# Shaping an antibody Fv against a DUF6922 domain

The target, a DUF6922 domain-containing protein from Bacteroidota: MKNKDENSKKDIQEEKLSPDISLLRSAVFWDTDINKIDWQKQKRAVIQRVFERGNDFERDVITHFYGSETINRILNEL

The starting antibody Fv: VH: QVQLVQSGSEVKKPGASVTVSCKASGYNFTNRFMHWVRQAPGQGLEWIGWINPLNGKTNYGQKFEDRVSMTRETSISTAYMELRSLRSDDTAVYYCLTLVRLDGEYGFYWGQGTLVTVSS VL: DIQMTQSPSTLSASVGDRVTITCRASQTIDGFLAWYQQKPGKAPNILIYKASSLRNGVPARFSGGGSGTEFTLTISGLQPDDFATYYCQQSDDTRLTFGQGTKVEIK

The two are predicted to dock like this:
Amino acid sequence: MKNKDENSKKDIQEEKLSPDISLLRSAVFWDTDINKIDWQKQKRAVIQRVFERGNDFERDVITHFYGSETINRILNEL
Amino acid sequence: QVQLVQSGSEVKKPGASVTVSCKASGYNFTNRFMHWVRQAPGQGLEWIGWINPLNGKTNYGQKFEDRVSMTRETSISTAYMELRSLRSDDTAVYYCLTLVRLDGEYGFYWGQGTLVTVSS
Amino acid sequence: DIQMTQSPSTLSASVGDRVTITCRASQTIDGFLAWYQQKPGKAPNILIYKASSLRNGVPARFSGGGSGTEFTLTISGLQPDDFATYYCQQSDDTRLTFGQGTKVEIK
């Protein structure tokens, strides 16, 4: 009987596997299948592509997905 | 909450320049374009251009390319738009706006507007 | 640039009417379209984003539709507060463009 663990279960944060791809035009990723992107392993390439070619919504979608700190770090390295 | 607070109204003579400021709060200033739009009295909305606050890159509407400069100061989350060689038909309310997702909803958030009056 | 053409330019209607405003783009846009309401002396107020998504706090009588090059704003059961000017705006391109506006007037 482990009543102490019930509060821990409610604190588990949901980890998103992909951004909301319905807000990402396929034309931004013309050279690949958007459904086959590995969003974690390929994050630098995704961020670079979206910030070079994306519209305002697309930039916001991936900023929300990766977080502003990650976006800023990667863009400053480019 | 997202806020865009613009500088106060201006009265200018033809040939002068004006600079309108837009101070942003409630979101990450550097990760989104800042757009500028104007509306002459009784007229529609006219896009002037954008600035990328991260790197200072700009993109201007063709009508404004030779007269507008957009800059920013990231340390105070503030964008600036300068319009030079003012004419009477530059009389308008000037708005800054940016796209932000807040509480799961997208939308362009607008500053309160800055009236610029150009008269002799 | 993507040109946005609204029709009609002016619309006369009575309280309770259903009205429809059309916005046509010069090329296909992927639903990156917003609708605004503007009253005299005020900044535009967003009603709808991404073609059909109603912002919280906007009355349910407003709805957006369409795709590709043709988009609509519909007001079902027009109210006194709805007499205003309406604009569409595309953001498919970072170079934003607006329709010329539709003034909804009391008949």
């Amino acid at each position: 009987m482990k009543n102490k663990d019930e509060n821990s279960k409610k604190d588990i944060q949901e980890e998103k596997l992909s951004p909301d791809i319905s807000l990402l035009r396929s034309a931004v990723f013309w050279d690949t299948d958007i459904n086959k992107i590995d969003w974690q392993k390929q994050k630098r390439a995704v961020i670079q592509r979206v910030f070079e070619r994306g519209n305002d919504f697309e930039r916001d979608v991936i900023t929300h997905f990766y977080g502003s700190e990650t976006i800023n770090r990667i863009l400053n390295e480019l | 909450q997202v806020q865009l607070v613009q500088s106060g109204s201006e009265v200018k003579k033809p040939g002068a320049s004006v600079t309108v400021s837009c101070k942003a709060s409630g979101y990450n200033f550097t990760n989104r374009f800042m757009h500028w739009v104007r509306q002459a009295p009784g007229q529609g909305l006219e896009w002037i251009g954008w600035i990328n606050p991260l790197n200072g890159k700009t993109n201007y509407g063709q009508k404004f390319e030779d007269r507008v400069s957009m800059t920013r100061e990231t340390s105070i989350s503030t964008a600036y738009m300068e319009l030079r060689s003012l004419r009477s038909d530059d009389t308008a309310v000037y708005y800054c706006l940016t796209l932000v997702r807040l509480d799961g909803e997208y939308g362009f958030y607008w500053g309160q507007g800055t009236l610029v009056t150009v008269s002799s | 640039d993507i040109q946005m053409t609204q029709s009609p330019s002016t619309l006369s209607a009575s309280v309770g009417d259903r009205v429809t405003i059309t916005c046509r783009a010069s090329q296909t846009i992927d639903g990156f379209l917003a609708w605004y309401q503007q009253k005299p002396g005020k900044a535009p107020n967003i009603l709808i984003y991404k073609a059909s998504s109603l912002r919280n706090g906007v009355p349910a009588r407003f709805s957006g539709g369409g795709s590709g090059t043709e988009f609509t704003l519909t007001i079902s059961g027009l109210q006194p507060d709805d007499f205003a000017t309406y604009y569409c705006q595309q953001s498919d391109d970072t170079r934003l463009t607006f329709g010329q506006g539709t003034k909804v007037e009391i008949k």

The site is mostly helical. Asp56, Phe57, Arg59 and Asp60 form its center, with Leu23, Arg25 and Asn55 on the light-chain side. On the other side, heavy-chain loops reach toward His64, Ser68, Asn72 and Leu75.

Binder residues are marked HC (heavy chain) or LC (light chain) and numbered sequentially along each chain; unmarked residues belong to the target. Every structure and binding effect here is predicted by computation, not measured. Each mutant is built on and compared with the current lead, the best design so far.

## The center and its flanks

With HC Phe108Leu and LC Phe32Leu, predicted binding goes down. The original rings lie against Asp56 and against Arg25, Asn55 and Phe57, respectively. Leucine offers less flat surface, but the mutant has no reliable pose to test that explanation.

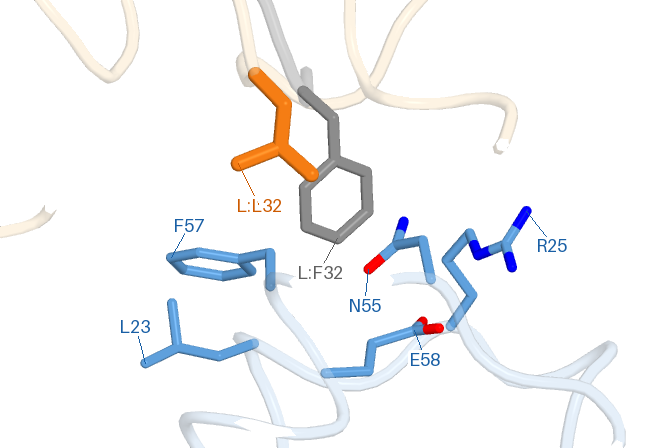
LC Phe32Leu near Arg25, Asn55 and Phe57, with the old side chain gray, the new one orange and target residues blue. Here and below, any dashes link polar atoms that lie close in one sampled model; the text follows the consensus of the predictions, so the two can differ.

The computed outcome for HC Arg32Lys, HC Tyr106Lys and LC Asp30Gln is a loss. These replace a salt bridge partner of Asp60, a ring touching Leu23, Phe57 and Asp60, and a neighbor of Arg25. The mutant's placement is uncertain, and no single mutation can be blamed.

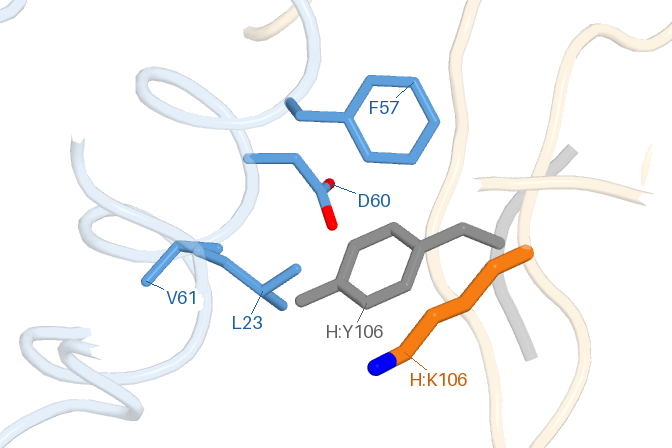
HC Tyr106Lys, laid onto the earlier design's pose, near Leu23, Phe57 and Asp60.

After HC Asn31Asp and HC Leu99Phe, modelled binding improves. HC Asp31 keeps the hydrogen bonds to Ser68 and Asn72 and adds packing against Ser68. HC Phe99 extends leucine's coverage of Asp56 and Phe57 to Asp60, while HC Tyr106 loses touch with Leu23 and Asp60. The larger ring may fill the center better, though either mutation could be responsible. Both enter the current lead.

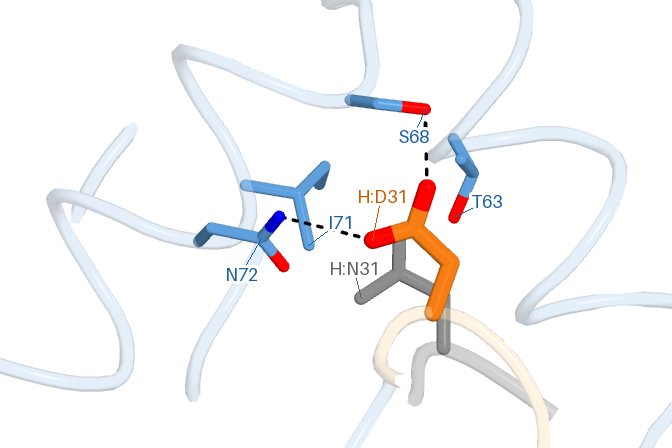
HC Asn31Asp near Thr63, Ser68, Ile71 and Asn72.

The HC Phe33Asn mutant is predicted to bind more strongly. Where phenylalanine merely rests against Arg59, asparagine makes a hydrogen bond. A small, neutral amide apparently suits this charged neighbor better, and the mutation is kept.

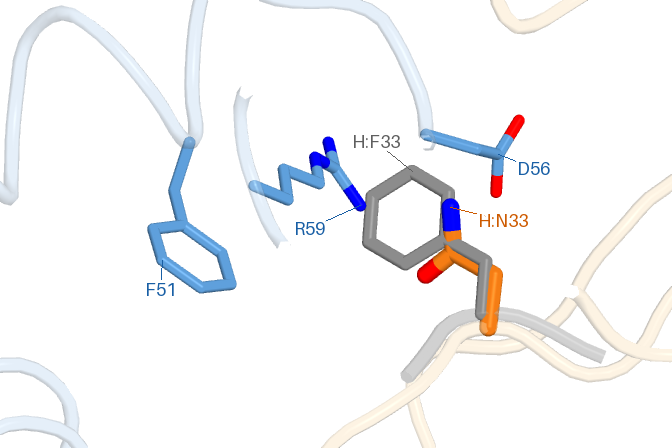
HC Phe33Asn near Phe51, Asp56 and Arg59.

With HC Asp31Glu, expected binding falls. Glutamate still hydrogen-bonds to Ser68, but its packing shifts from Thr63 to Ser68. Since the charge is unchanged, the extra length and flexibility are the likely cost. Aspartate stays.

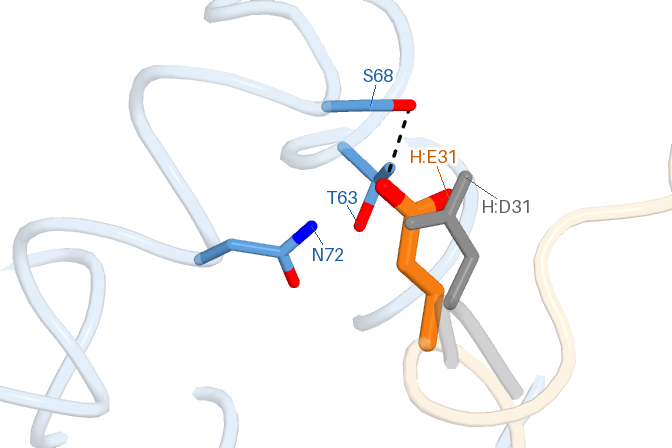
HC Asp31Glu near Thr63, Ser68 and Asn72.

## Around Arg25, Asn55 and Phe57

For HC Tyr106Trp, LC Asp30Gly and LC Asp93Tyr, the predicted result is a large loss. The original residues contact Phe57, Arg25 and, only faintly, Asn55. No dependable complex emerges, so contacts cannot say which change matters.

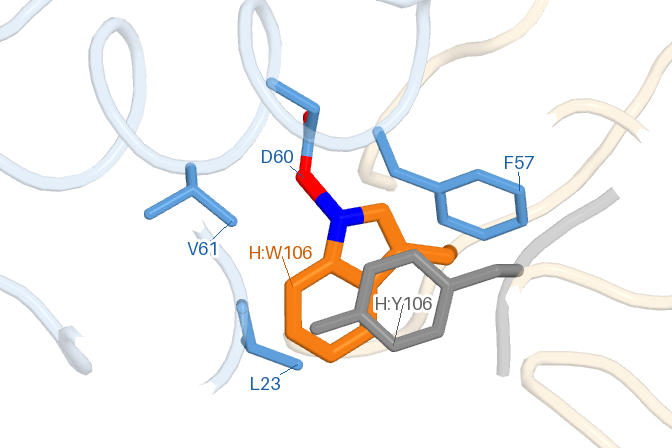
HC Tyr106Trp near Leu23, Phe57 and Asp60.

After HC Phe99Tyr, LC Phe32Gly and LC Ser91Asp, computed binding deteriorates sharply. The mutant adds a hydroxyl at the center, deletes the ring spanning Arg25, Asn55 and Phe57, and puts a charge at a position with a backbone hydrogen bond to Asn55. Any of these could be costly, and the pose is too uncertain to distinguish them.

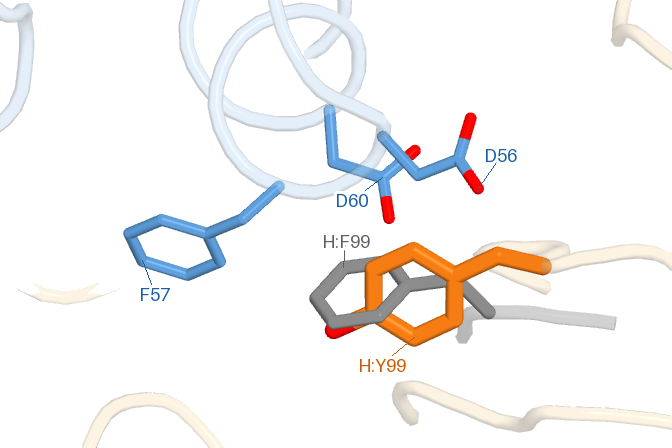
HC Phe99Tyr near Asp56, Phe57 and Asp60.

The mutant carrying HC Asn52Leu and LC Asp92Tyr is modelled as binding more strongly. HC Leu52 packs against Phe51, where asparagine has no stable partner. LC Tyr92 gives up aspartate's salt bridge and backbone hydrogen bond to Arg25, instead lying against that arginine and making a backbone hydrogen bond to Asn55. The new packing plausibly outweighs the lost charge pair. Both mutations are carried forward, their shares unresolved.

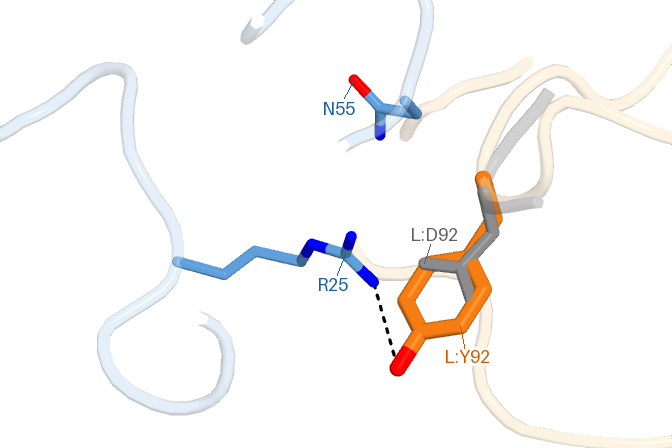
LC Asp92Tyr near Arg25 and Asn55.

## From Phe51 to His64

With HC His35Arg and HC Phe99Leu, predicted binding drops steeply. Arginine turns histidine's hydrogen bond to Asp56 into a salt bridge, but leucine no longer reaches Asp60. Farther away, HC Asn28 leaves Ser68 and HC Thr30 loses its hydrogen bond to Asn72. This suggests that the binder sits differently, at a cost the salt bridge cannot repay.

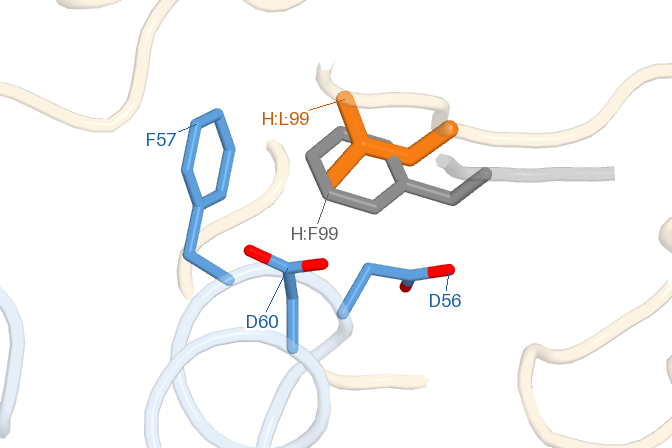
HC Phe99Leu near Asp56, Phe57 and Asp60.

Against the current lead, HC Leu52Ile gives a large computed loss. Isoleucine touches Arg59 instead of Phe51, and the same contacts with Ser68 and Asn72 disappear. The two side chains are isomers, so shape probably decides: branching nearer the backbone seems to fit poorly here.

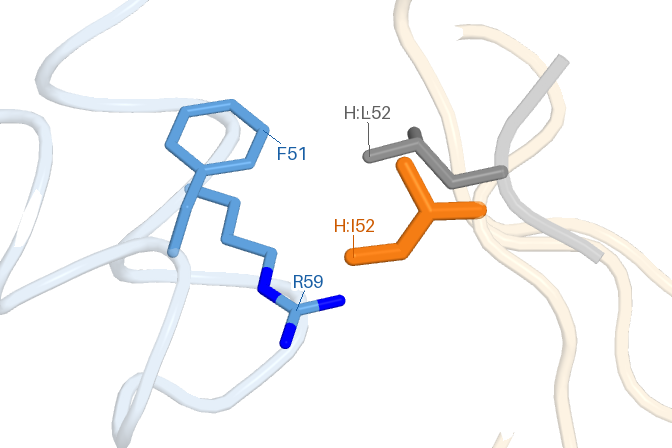
HC Leu52Ile near Phe51 and Arg59.

After HC Asn33Gln and HC Leu52Trp, modelled binding worsens greatly. Locally, contacts grow: glutamine hydrogen-bonds to Asp56 as well as Arg59, and tryptophan reaches Leu75 as well as Phe51. Yet HC Asn28 and HC Thr30 again lose their partners. The added bulk may push their loop out of position.

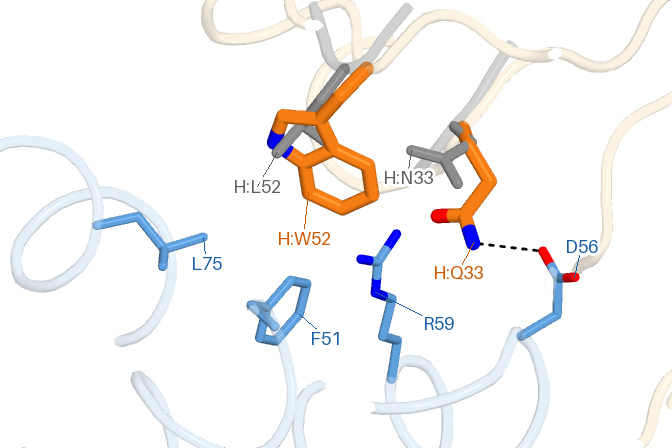
HC Asn33Gln and HC Leu52Trp near Phe51, Asp56, Arg59 and Leu75.

The mutant with HC Arg101His and LC Thr94Glu is expected to bind more weakly. Histidine stays against His64 but loses arginine's salt bridge to Asp60. Glutamate exchanges threonine's packing on Asn55 for a salt bridge to Arg59. The two charge pairs appear not to be interchangeable, although the mutations' separate effects are unknown.

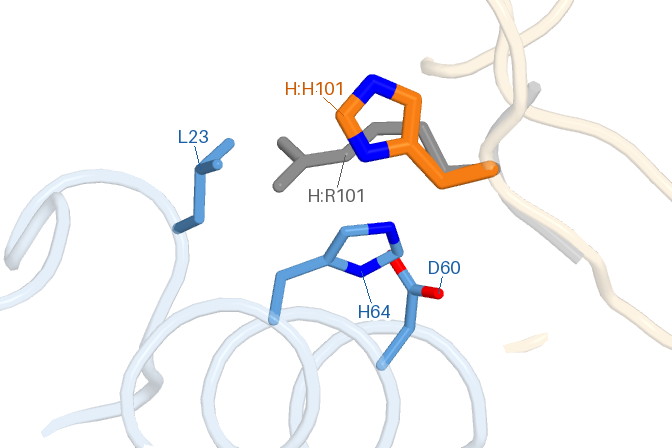
HC Arg101His near Leu23, Asp60 and His64.

With HC Asn33Lys, HC Phe99Leu and LC Asp30Gly, predicted binding goes far down. Lysine hydrogen-bonds to the Gly54 backbone, but replaces asparagine's bond to Arg59 with a probably repulsive positive charge. Leucine again falls short of Asp60, and glycine gives up a marginal contact with Arg25. HC Asn28 and HC Thr30 also detach once more.

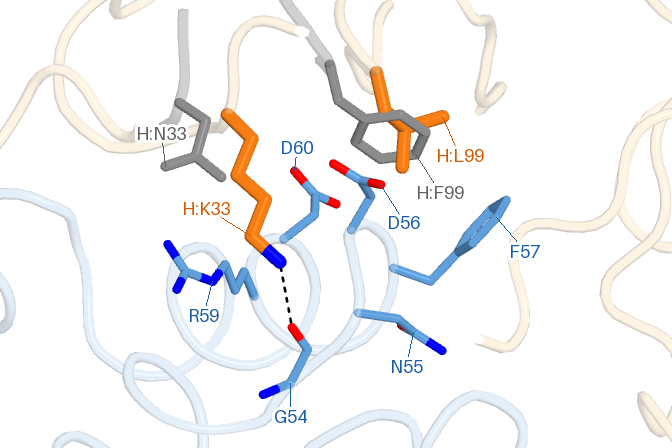
HC Asn33Lys and HC Phe99Leu near Gly54, Asp56, Phe57, Arg59 and Asp60.

The computed outcome for HC Arg101Pro is a loss. Proline touches Asp60 and His64 but cannot form the salt bridge, and HC Asn28 slips off Ser68. Both replacements tried here lose that bridge, which suggests that arginine's charge and reach matter, though proline may also constrain the loop. The current lead stands.

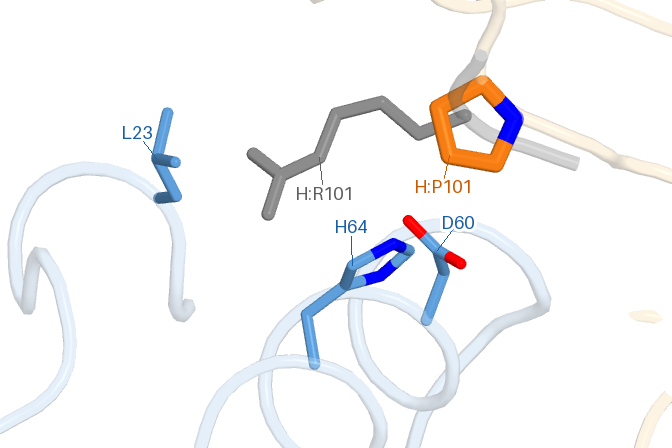
HC Arg101Pro near Leu23, Asp60 and His64.

## Ser68, Leu75 and Asp60

After HC Asn28Thr, HC Leu54Ile and HC Tyr106Trp, predicted binding improves. Threonine adds a hydrogen bond to the existing packing against Ser68. Isoleucine keeps Leu75 and trades Asn72 for Asn76. Tryptophan retains Phe57 while also packing against and hydrogen-bonding to Asp60. All three are kept, and none can be credited alone. The earlier loss with this same tryptophan may therefore reflect its companion mutations or the different background.

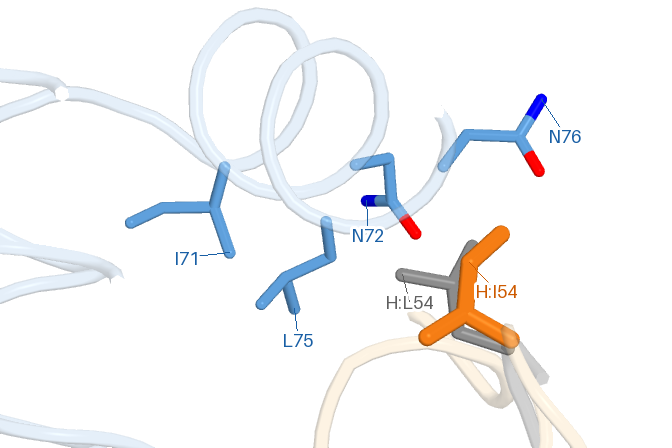
HC Leu54Ile near Ile71, Asn72, Leu75 and Asn76.

## What the target asks of a binder

This last mutant is the best overall, with a confidently modelled interface and predicted binding far better than at the start. It carries HC Asn28Thr, HC Asn31Asp, HC Phe33Asn, HC Asn52Leu, HC Leu54Ile, HC Leu99Phe, HC Tyr106Trp and LC Asp92Tyr.

Its sequence: VH: QVQLVQSGSEVKKPGASVTVSCKASGYTFTDRNMHWVRQAPGQGLEWIGWILPINGKTNYGQKFEDRVSMTRETSISTAYMELRSLRSDDTAVYYCLTFVRLDGEWGFYWGQGTLVTVSS VL: DIQMTQSPSTLSASVGDRVTITCRASQTIDGFLAWYQQKPGKAPNILIYKASSLRNGVPARFSGGGSGTEFTLTISGLQPDDFATYYCQQSYDTRLTFGQGTKVEIK

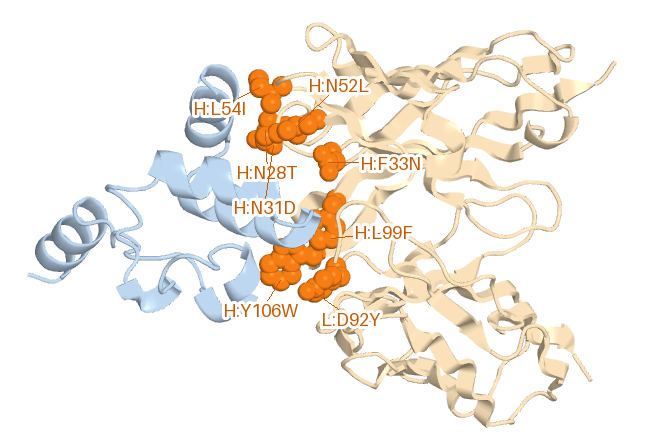
The whole final complex, target pale blue and binder pale orange, with side chains that differ from the start as orange spheres.

The predictions favor aromatic cover over Asp56, Phe57 and Asp60 from HC Phe99, HC Trp106 and HC Phe108, continued across Arg25 and Asn55 by LC Phe32 and LC Tyr92. Among these rings, the target's charges need well-placed partners: HC Arg32 for Asp60, HC His35 for Asp56 and the small, neutral HC Asn33 for Arg59. HC Arg101 is also preferred, although in the final model it contacts His64 and lacks the Asp60 bridge.

Along the flank, the models favor short polar side chains, HC Thr28, HC Thr30 and HC Asp31, bonding to Ser68 and Asn72. Aliphatic residues complete the interface, with HC Leu52 on Phe51 and HC Ile54 on Leu75.

The clearest changes to avoid, each tested alone, are glutamate at HC 31, isoleucine at HC 52 and proline at HC 101. Combined mutants also argue against shrinking the central rings or putting bulk or positive charge beside Arg59. Above all, the predictions do not reward a new local contact when it comes with the loss of the hold on Ser68 and Asn72.